Nanobody variants against a fungal rhamnose mutarotase

Target, rhamnose mutarotase from Dikarya: MTDHQKNTSTPSREAKRVCQVITIKAKYLDEYKQIHANAWPGVLDGLRRSHIIDFSIHFMPSPPYPATPQSTKHAGGGERDADPIAGLLITTFEYLGDDLEGDMARLAEDEETRRWWKLTDGMQKSLIEGATGSQDGPWWYECEEVFRME

Starting nanobody (VHH): QVQLVETGGGLVQPGGSLRLSCTASGFTFKMSLMNWVRQAPGKGLEWLSGISRSGERTYYADSVKGRFTISRDNAKNTLYLQMNSLQPDDTAVYFCAKSMYLGVFSGFGLNRLDYWGQGTQVTVSS

Here is the predicted structure of the unmutated complex.
Amino acid sequence: MTDHQKNTSTPSREAKRVCQVITIKAKYLDEYKQIHANAWPGVLDGLRRSHIIDFSIHFMPSPPYPATPQSTKHAGGGERDADPIAGLLITTFEYLGDDLEGDMARLAEDEETRRWWKLTDGMQKSLIEGATGSQDGPWWYECEEVFRME
Amino acid sequence: QVQLVETGGGLVQPGGSLRLSCTASGFTFKMSLMNWVRQAPGKGLEWLSGISRSGERTYYADSVKGRFTISRDNAKNTLYLQMNSLQPDDTAVYFCAKSMYLGVFSGFGLNRLDYWGQGTQVTVSS
């Protein structure tokens, strides 16, 4: 558990592992794969400077079974004309630095990284209701880790 | 130096209301996702609510949805929790908490928090 408040003598230093999911719009799936096959060098350099390793994105096609009854009920409603979803993107990475927030804040100052995030935000649709993009609020959904073997 | 200071707790009768405030300093408040969490006596931490950077999006645990309202005033570096229809099992220490900034991966919840305040006691009792 993280410190209750930062009045303890030392901050926690733990390897962090991230596992997060988002949906990908069907019309952007091929483009998404293509831009990641040729990821911008500045974006890759930013991740390296941020002490991020073992970064991967996996795609799981829709529908996730079983589909929610509301998603099937809304197929003929107003959402039918929205951007259909191709499936889930699952991102995992490990962080080996000692100041994750600082590293991410510096990464967010990189102009190429910001342009990349804006591009990929437009291809994705959050599982978090009401979310509009990563600039204002949460965008990717955090998965609970239920087991890890070192 | 990050500081989060909660105020507004106290003793209230069942069905009553309280408004908690949290004054933030030592970081750029308007760029942070903010959270309320609580700890009841002898229990673990419970995430209650989160709010987007602009304040336009709010999120709630099922246990408080409809009764609690999170808001923020970025000009005053202040986070709020309006608590209505309070019941004895809302008795807890309430904490204001800052989410770690993770770019597009920033989020809410206990595993994403990097700084917490000292807390304010809320006691609901007849």

The site spans a helical surface around target Glu101 and Met104, strands bearing Gln20 and Phe93, and a long loop from Ile128 to Glu142. The binder's CDR1 and CDR2 meet the loop, while CDR3 reaches all three regions. Numbering is sequential along each chain and follows no antibody scheme. All structures and binding changes here are computed predictions, not experimental observations. Each variant is compared with the parent sequence, the best design up to that point.

1. R57N/Y101N changes CDR2 and CDR3 together. Binder Arg57 hydrogen-bonds to the backbone of target Gly130, and binder Tyr101 lies across target Glu101, Met104, Ala105 and Ala108. The variant is predicted to bind much better and becomes the parent sequence. Asn57 only grazes the loop, Asn101 keeps the contact with Met104, and the backbone of binder Arg53 gains a hydrogen bond to target Asp136. Shorter side chains may let the loops settle more comfortably, but neither mutation can be credited alone.

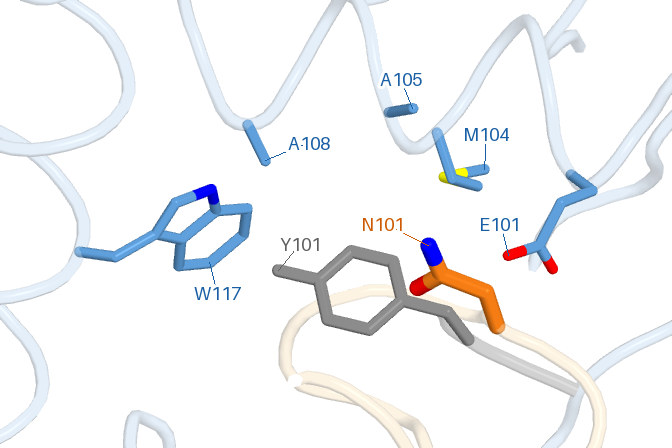
Y101N beside target Glu101, Met104, Ala105 and Ala108, with the old side chain gray, the new one orange and target residues blue. Dashes in these pictures mark polar contacts in a single prediction; the description keeps to bonds found in a majority of the models.

2. G103L adds a side chain in CDR3, where the glycine only brushes target Met104. It is predicted to strengthen binding and is carried forward. Leu103 nestles against target Met104, Leu107, Ala108 and Trp117, probably burying a hydrophobic patch that glycine leaves uncovered. Binder Asn57 also gains a hydrogen bond to target Asp136.

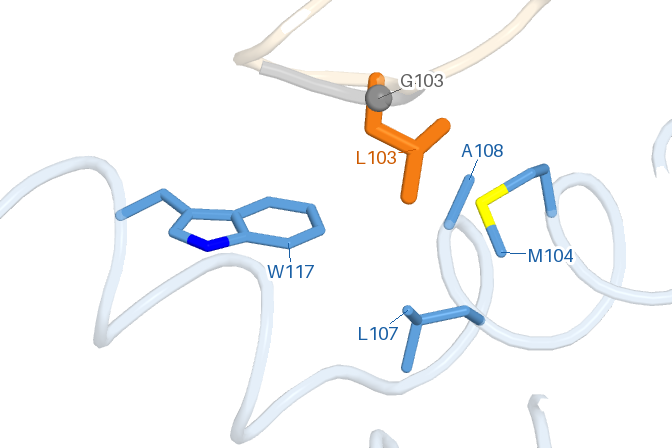
G103L with target Met104, Leu107, Ala108 and Trp117.

3. G107T replaces another CDR3 glycine, this one in faint contact with target Pro138. The variant comes out ahead in the prediction and is the new parent sequence. Thr107 only skims target Gln20, Pro138 and Glu142, so contacts do not explain the gain. Reduced loop flexibility is one possibility.

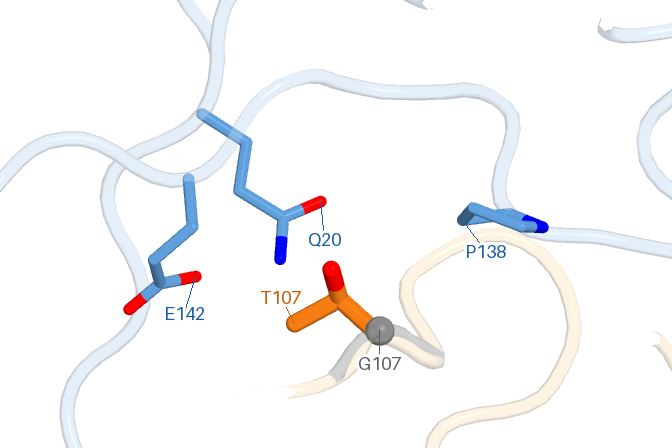
G107T with target Gln20, Pro138 and Glu142.

4. K98Q alters the CDR3 lysine that forms a salt bridge with target Glu101. The mutation is predicted to weaken binding sharply and is dropped. No reliable bound structure emerges. Glutamine can hydrogen-bond but carries no charge, which suggests that the ionic pairing matters.

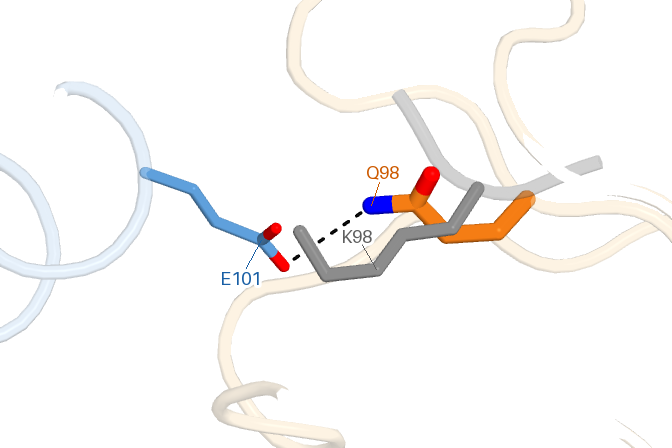
K98Q with target Glu101.

5. Y59L/N101V puts aliphatic residues at two positions. Binder Tyr59 rests on target Ile128 and Pro138 and hydrogen-bonds to the Glu129 backbone, while binder Asn101 touches target Met104. This variant is predicted to bind far worse, and the parent sequence stays. Its placement on the target is uncertain. Leucine lacks tyrosine's ring and hydroxyl, and valine trades a polar amide for a branched hydrocarbon; either change could be responsible.

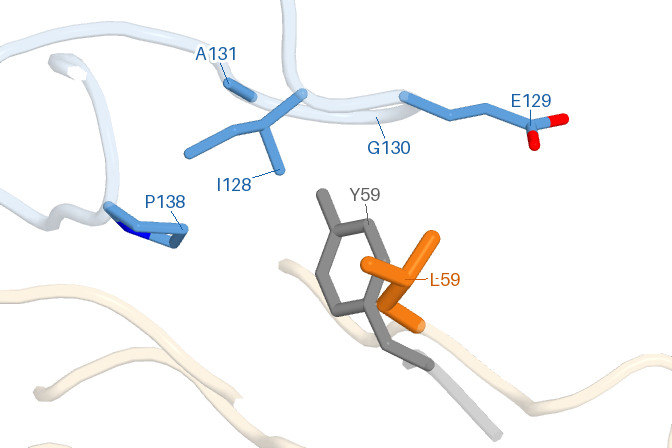
Y59L with target Ile128, Glu129, Gly130, Ala131 and Pro138.

6. S54D changes a CDR2 serine that hydrogen-bonds to target Asp136 through both backbone and side chain. It comes out far behind in the prediction and is not kept. There is no dependable pose to inspect, but a carboxylate here would likely repel Asp136 and could not donate a hydrogen bond as the hydroxyl does.

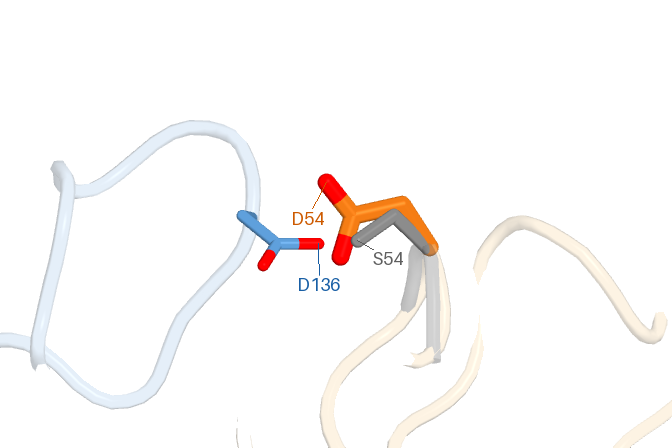
S54D laid onto the parent's pose, with target Asp136.

7. R53P/S106T pairs a CDR2 mutation with one in CDR3. Binder Arg53 hydrogen-bonds to the backbones of target Ser134 and Gln135 and uses its own backbone to hold Asp136; binder Ser106 lightly touches target Pro138. The pair is predicted to impair binding severely and is set aside. The bound arrangement is unresolved. Proline is a plausible cause because it has no backbone NH to donate, though this variant cannot separate the two mutations.

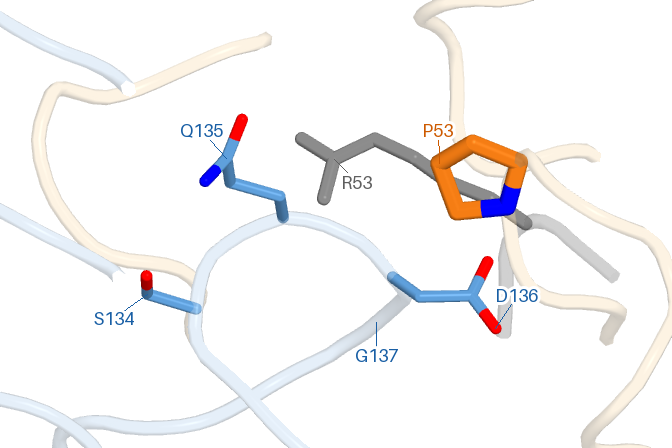
R53P with target Ser134, Gln135, Asp136 and Gly137.

8. N101W places a large aromatic residue where the binder's asparagine contacts target Met104. The variant is predicted to bind much worse, so Asn101 stays. No trustworthy complex is obtained. The indole may be too bulky beside the helix, an interpretation consistent with the gain in variant 1, which removes a tyrosine here.

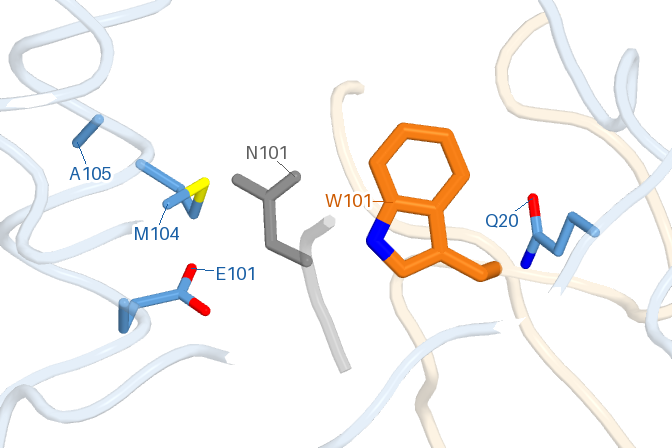
N101W laid onto the parent's pose, with target Gln20, Glu101, Met104 and Ala105.

9. R53P now appears alone, replacing the arginine that engages target Ser134, Gln135 and Asp136. It is predicted to weaken binding greatly and is discarded, with no well-defined pose. Proline is therefore enough to cause a large predicted loss, probably by removing hydrogen-bond donors and constraining the CDR2 backbone. The effect of S106T remains unknown.

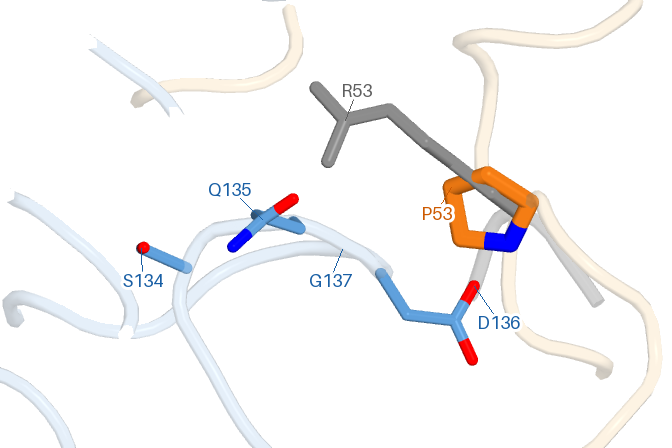
R53P as a single mutation, with target Ser134 through Gly137.

10. L33M/N111A changes CDR1 Leu33, which sits against target Gly137 and Pro138, and CDR3 Asn111, which scarcely reaches target Glu142. The variant comes out far behind in the prediction and is not retained. Met33 keeps the same partners and Ala111 meets Glu142, but the binder shifts. CDR3 gains backbone hydrogen bonds, while binder Arg53 loses a bond to target Asp136 and binder Tyr59 loses its bond to target Glu129. A disturbed hold on the loop may outweigh the gains, though which mutation drives this is unclear.

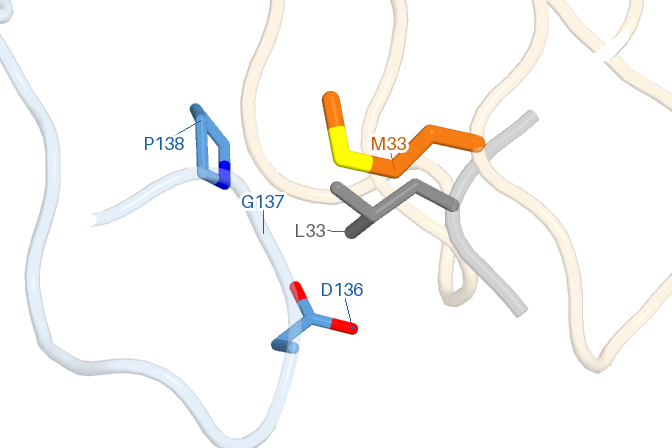
L33M with target Asp136, Gly137 and Pro138.

11. D114R reverses the charge of a CDR3 aspartate lying near the similarly negative target Glu101. The mutation is predicted to impair binding greatly, and Asp114 is retained. Arg114 does form a salt bridge with Glu101, but binder Tyr59, Asn101 and Leu103 lose interactions with target Glu129, Met104 and Trp117, respectively. Perhaps the aspartate helps shape the base of CDR3, so that a favorable local charge pair costs fit elsewhere.

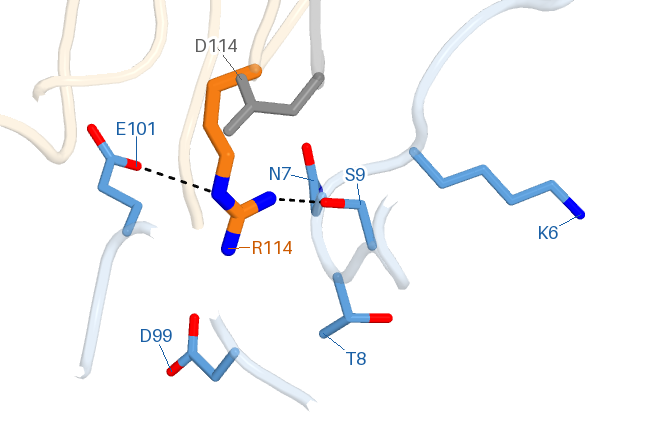
D114R with target Lys6 through Ser9, Asp99 and Glu101.

12. S106E/D114K alters binder Ser106, at the edge of target Pro138, and binder Asp114, near target Glu101. The variant is predicted to bind far worse and is dropped. It cannot be placed reliably. Both variants with a positive residue at 114 fare poorly, although here the added glutamate could also be the cause.

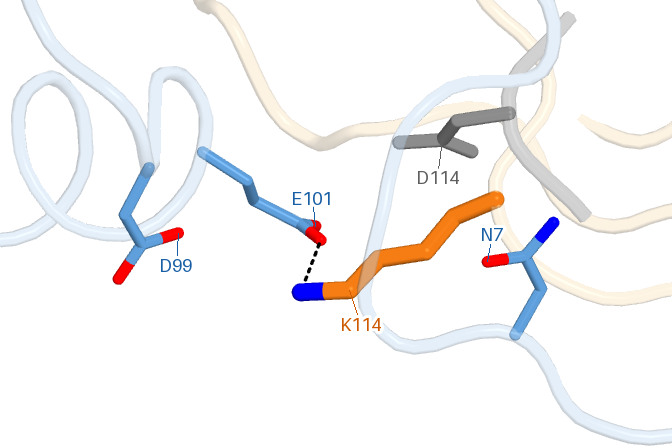
D114K with target Asn7, Asp99 and Glu101.

13. N101W/V104F enlarges two CDR3 residues: Asn101, against target Met104, and Val104, against target Trp117 and Ser134. Together they are predicted to weaken binding substantially, leaving the parent sequence unchanged. Trp101 extends to target Ala105 and Ala108, and Phe104 to target Trp140. However, binder Arg53 loses hydrogen bonds to target Gln135 and Asp136, and binder Tyr59 leaves target Ile128. Extra bulk in CDR3 may pull CDR2 out of position. Since N101W does poorly alone, the contribution of V104F is uncertain.

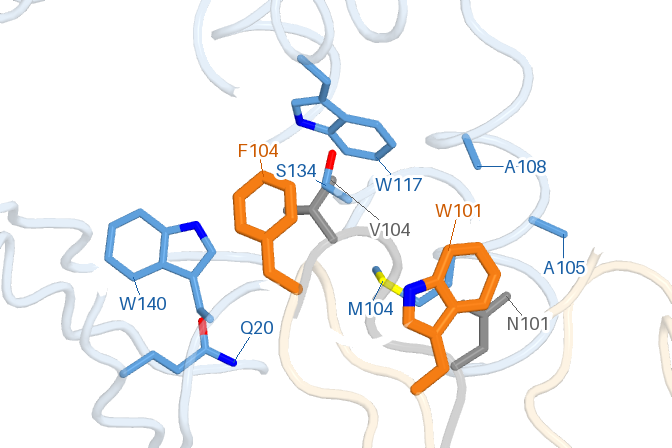
N101W/V104F with target Met104, Ala105, Ala108, Trp117, Ser134 and Trp140.

14. L33E/S106D introduces acids at binder Leu33, which covers target Gly137 and Pro138, and binder Ser106, which just reaches Pro138. The variant comes out far behind in the prediction and is rejected. No credible pose results. Either carboxylate might be costly to bury beside the nonpolar proline and near the target's acidic Asp136.

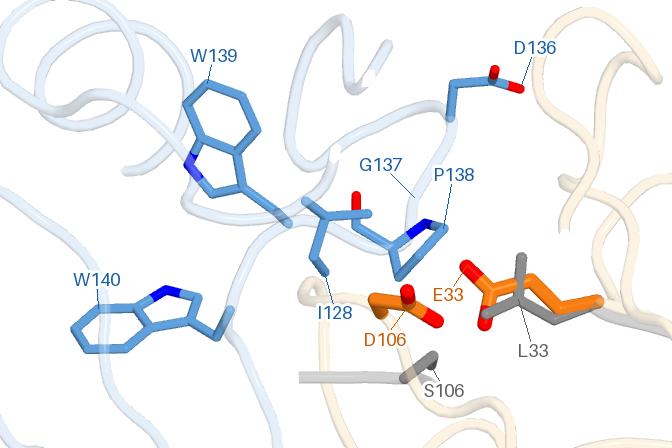
L33E/S106D laid onto the parent's pose, with target Ile128 and Asp136 through Trp140.

15. L102F swaps the CDR3 leucine touching target Leu100 for an aromatic residue. It is predicted to bind about equally well, and the parent sequence stands. Phe102 contacts target Lys16, Val18, Phe93 and Tyr95 as well as Leu100, while binder Asn101 loses touch with target Met104. There seems to be room for a ring, but the wider contact brings no net advantage.

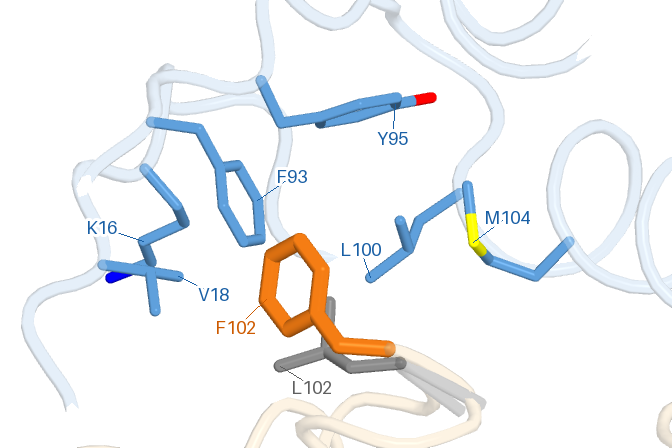
L102F with target Lys16, Val18, Phe93, Tyr95, Leu100 and Met104.

16. M100G/V104L changes binder Met100, which leans on target Lys16 and Leu100, and binder Val104, next to target Trp117 and Ser134. The combination is predicted to impair binding heavily and is not adopted. Its bound geometry is uncertain. Glycine removes a hydrophobic side chain and may loosen CDR3, while leucine may fit poorly in valine's space; the effects cannot be separated.

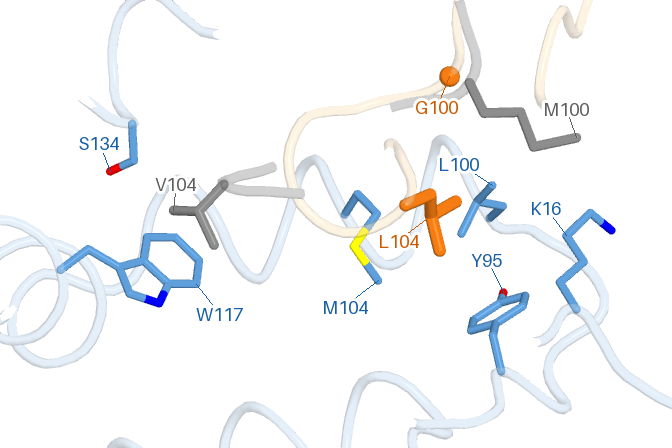
M100G/V104L laid onto the parent's pose, with target Lys16, Leu100, Trp117 and Ser134.

17. V104P replaces only the binder valine that meets target Trp117 and Ser134. The variant is predicted to bind much worse, so valine stays. Pro104 still touches Trp117 but loses Ser134. Binder Arg53 gives up its hydrogen bonds to target Ser134 and Gln135 for a bond to the Asp136 backbone, and binder Tyr59 switches from target Glu129 to Gly130. Proline may reshape CDR3 enough to alter how CDR2 meets the loop.

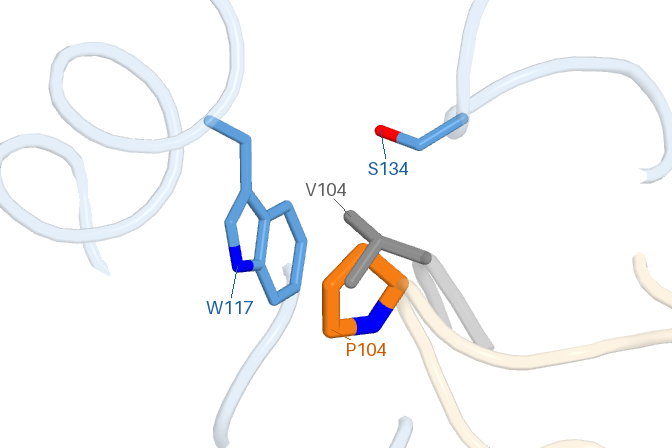
V104P with target Trp117 and Ser134.

The best design overall is variant 3, which carries R57N/Y101N/G103L/G107T. It is predicted to bind much better than the starting nanobody, and its interface is modelled with confidence.

Final sequence: QVQLVETGGGLVQPGGSLRLSCTASGFTFKMSLMNWVRQAPGKGLEWLSGISRSGENTYYADSVKGRFTISRDNAKNTLYLQMNSLQPDDTAVYFCAKSMNLLVFSTFGLNRLDYWGQGTQVTVSS

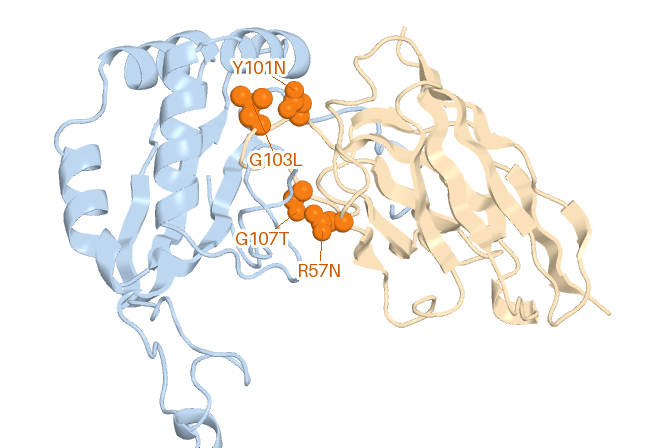
The whole final complex, with the target pale blue, the binder pale orange and the side chains that differ from the start as orange spheres.

The predictions favor a binder that combines polar recognition of the target loop with hydrophobic coverage of the helices and strands. In CDR2, Ser52, Arg53, Ser54 and Asn57 supply hydrogen bonds around target Asp136, while binder Leu33, Tyr59 and Phe108 offer nonpolar surfaces to target Pro138. In CDR3, Leu103 covers the helical patch, compact Val104 meets target Trp117, and aromatic Phe105, never varied here, sits among target Phe55, Phe93 and Trp140. Binder Met100 and either leucine or phenylalanine at 102 cover target Leu100. Positive Lys98 and Arg112 pair with target Glu101 and Glu142, and threonine is preferred to glycine at binder position 107.

The predictions argue against neutralizing binder Lys98, or placing an acid at 54, proline at 53 or 104, tryptophan at 101 or arginine at 114. Acids at 33 and 106 are also suspect, though they appear only in double mutants. Added contacts seem to help only when they leave CDR2's hydrogen bonds to the target loop intact.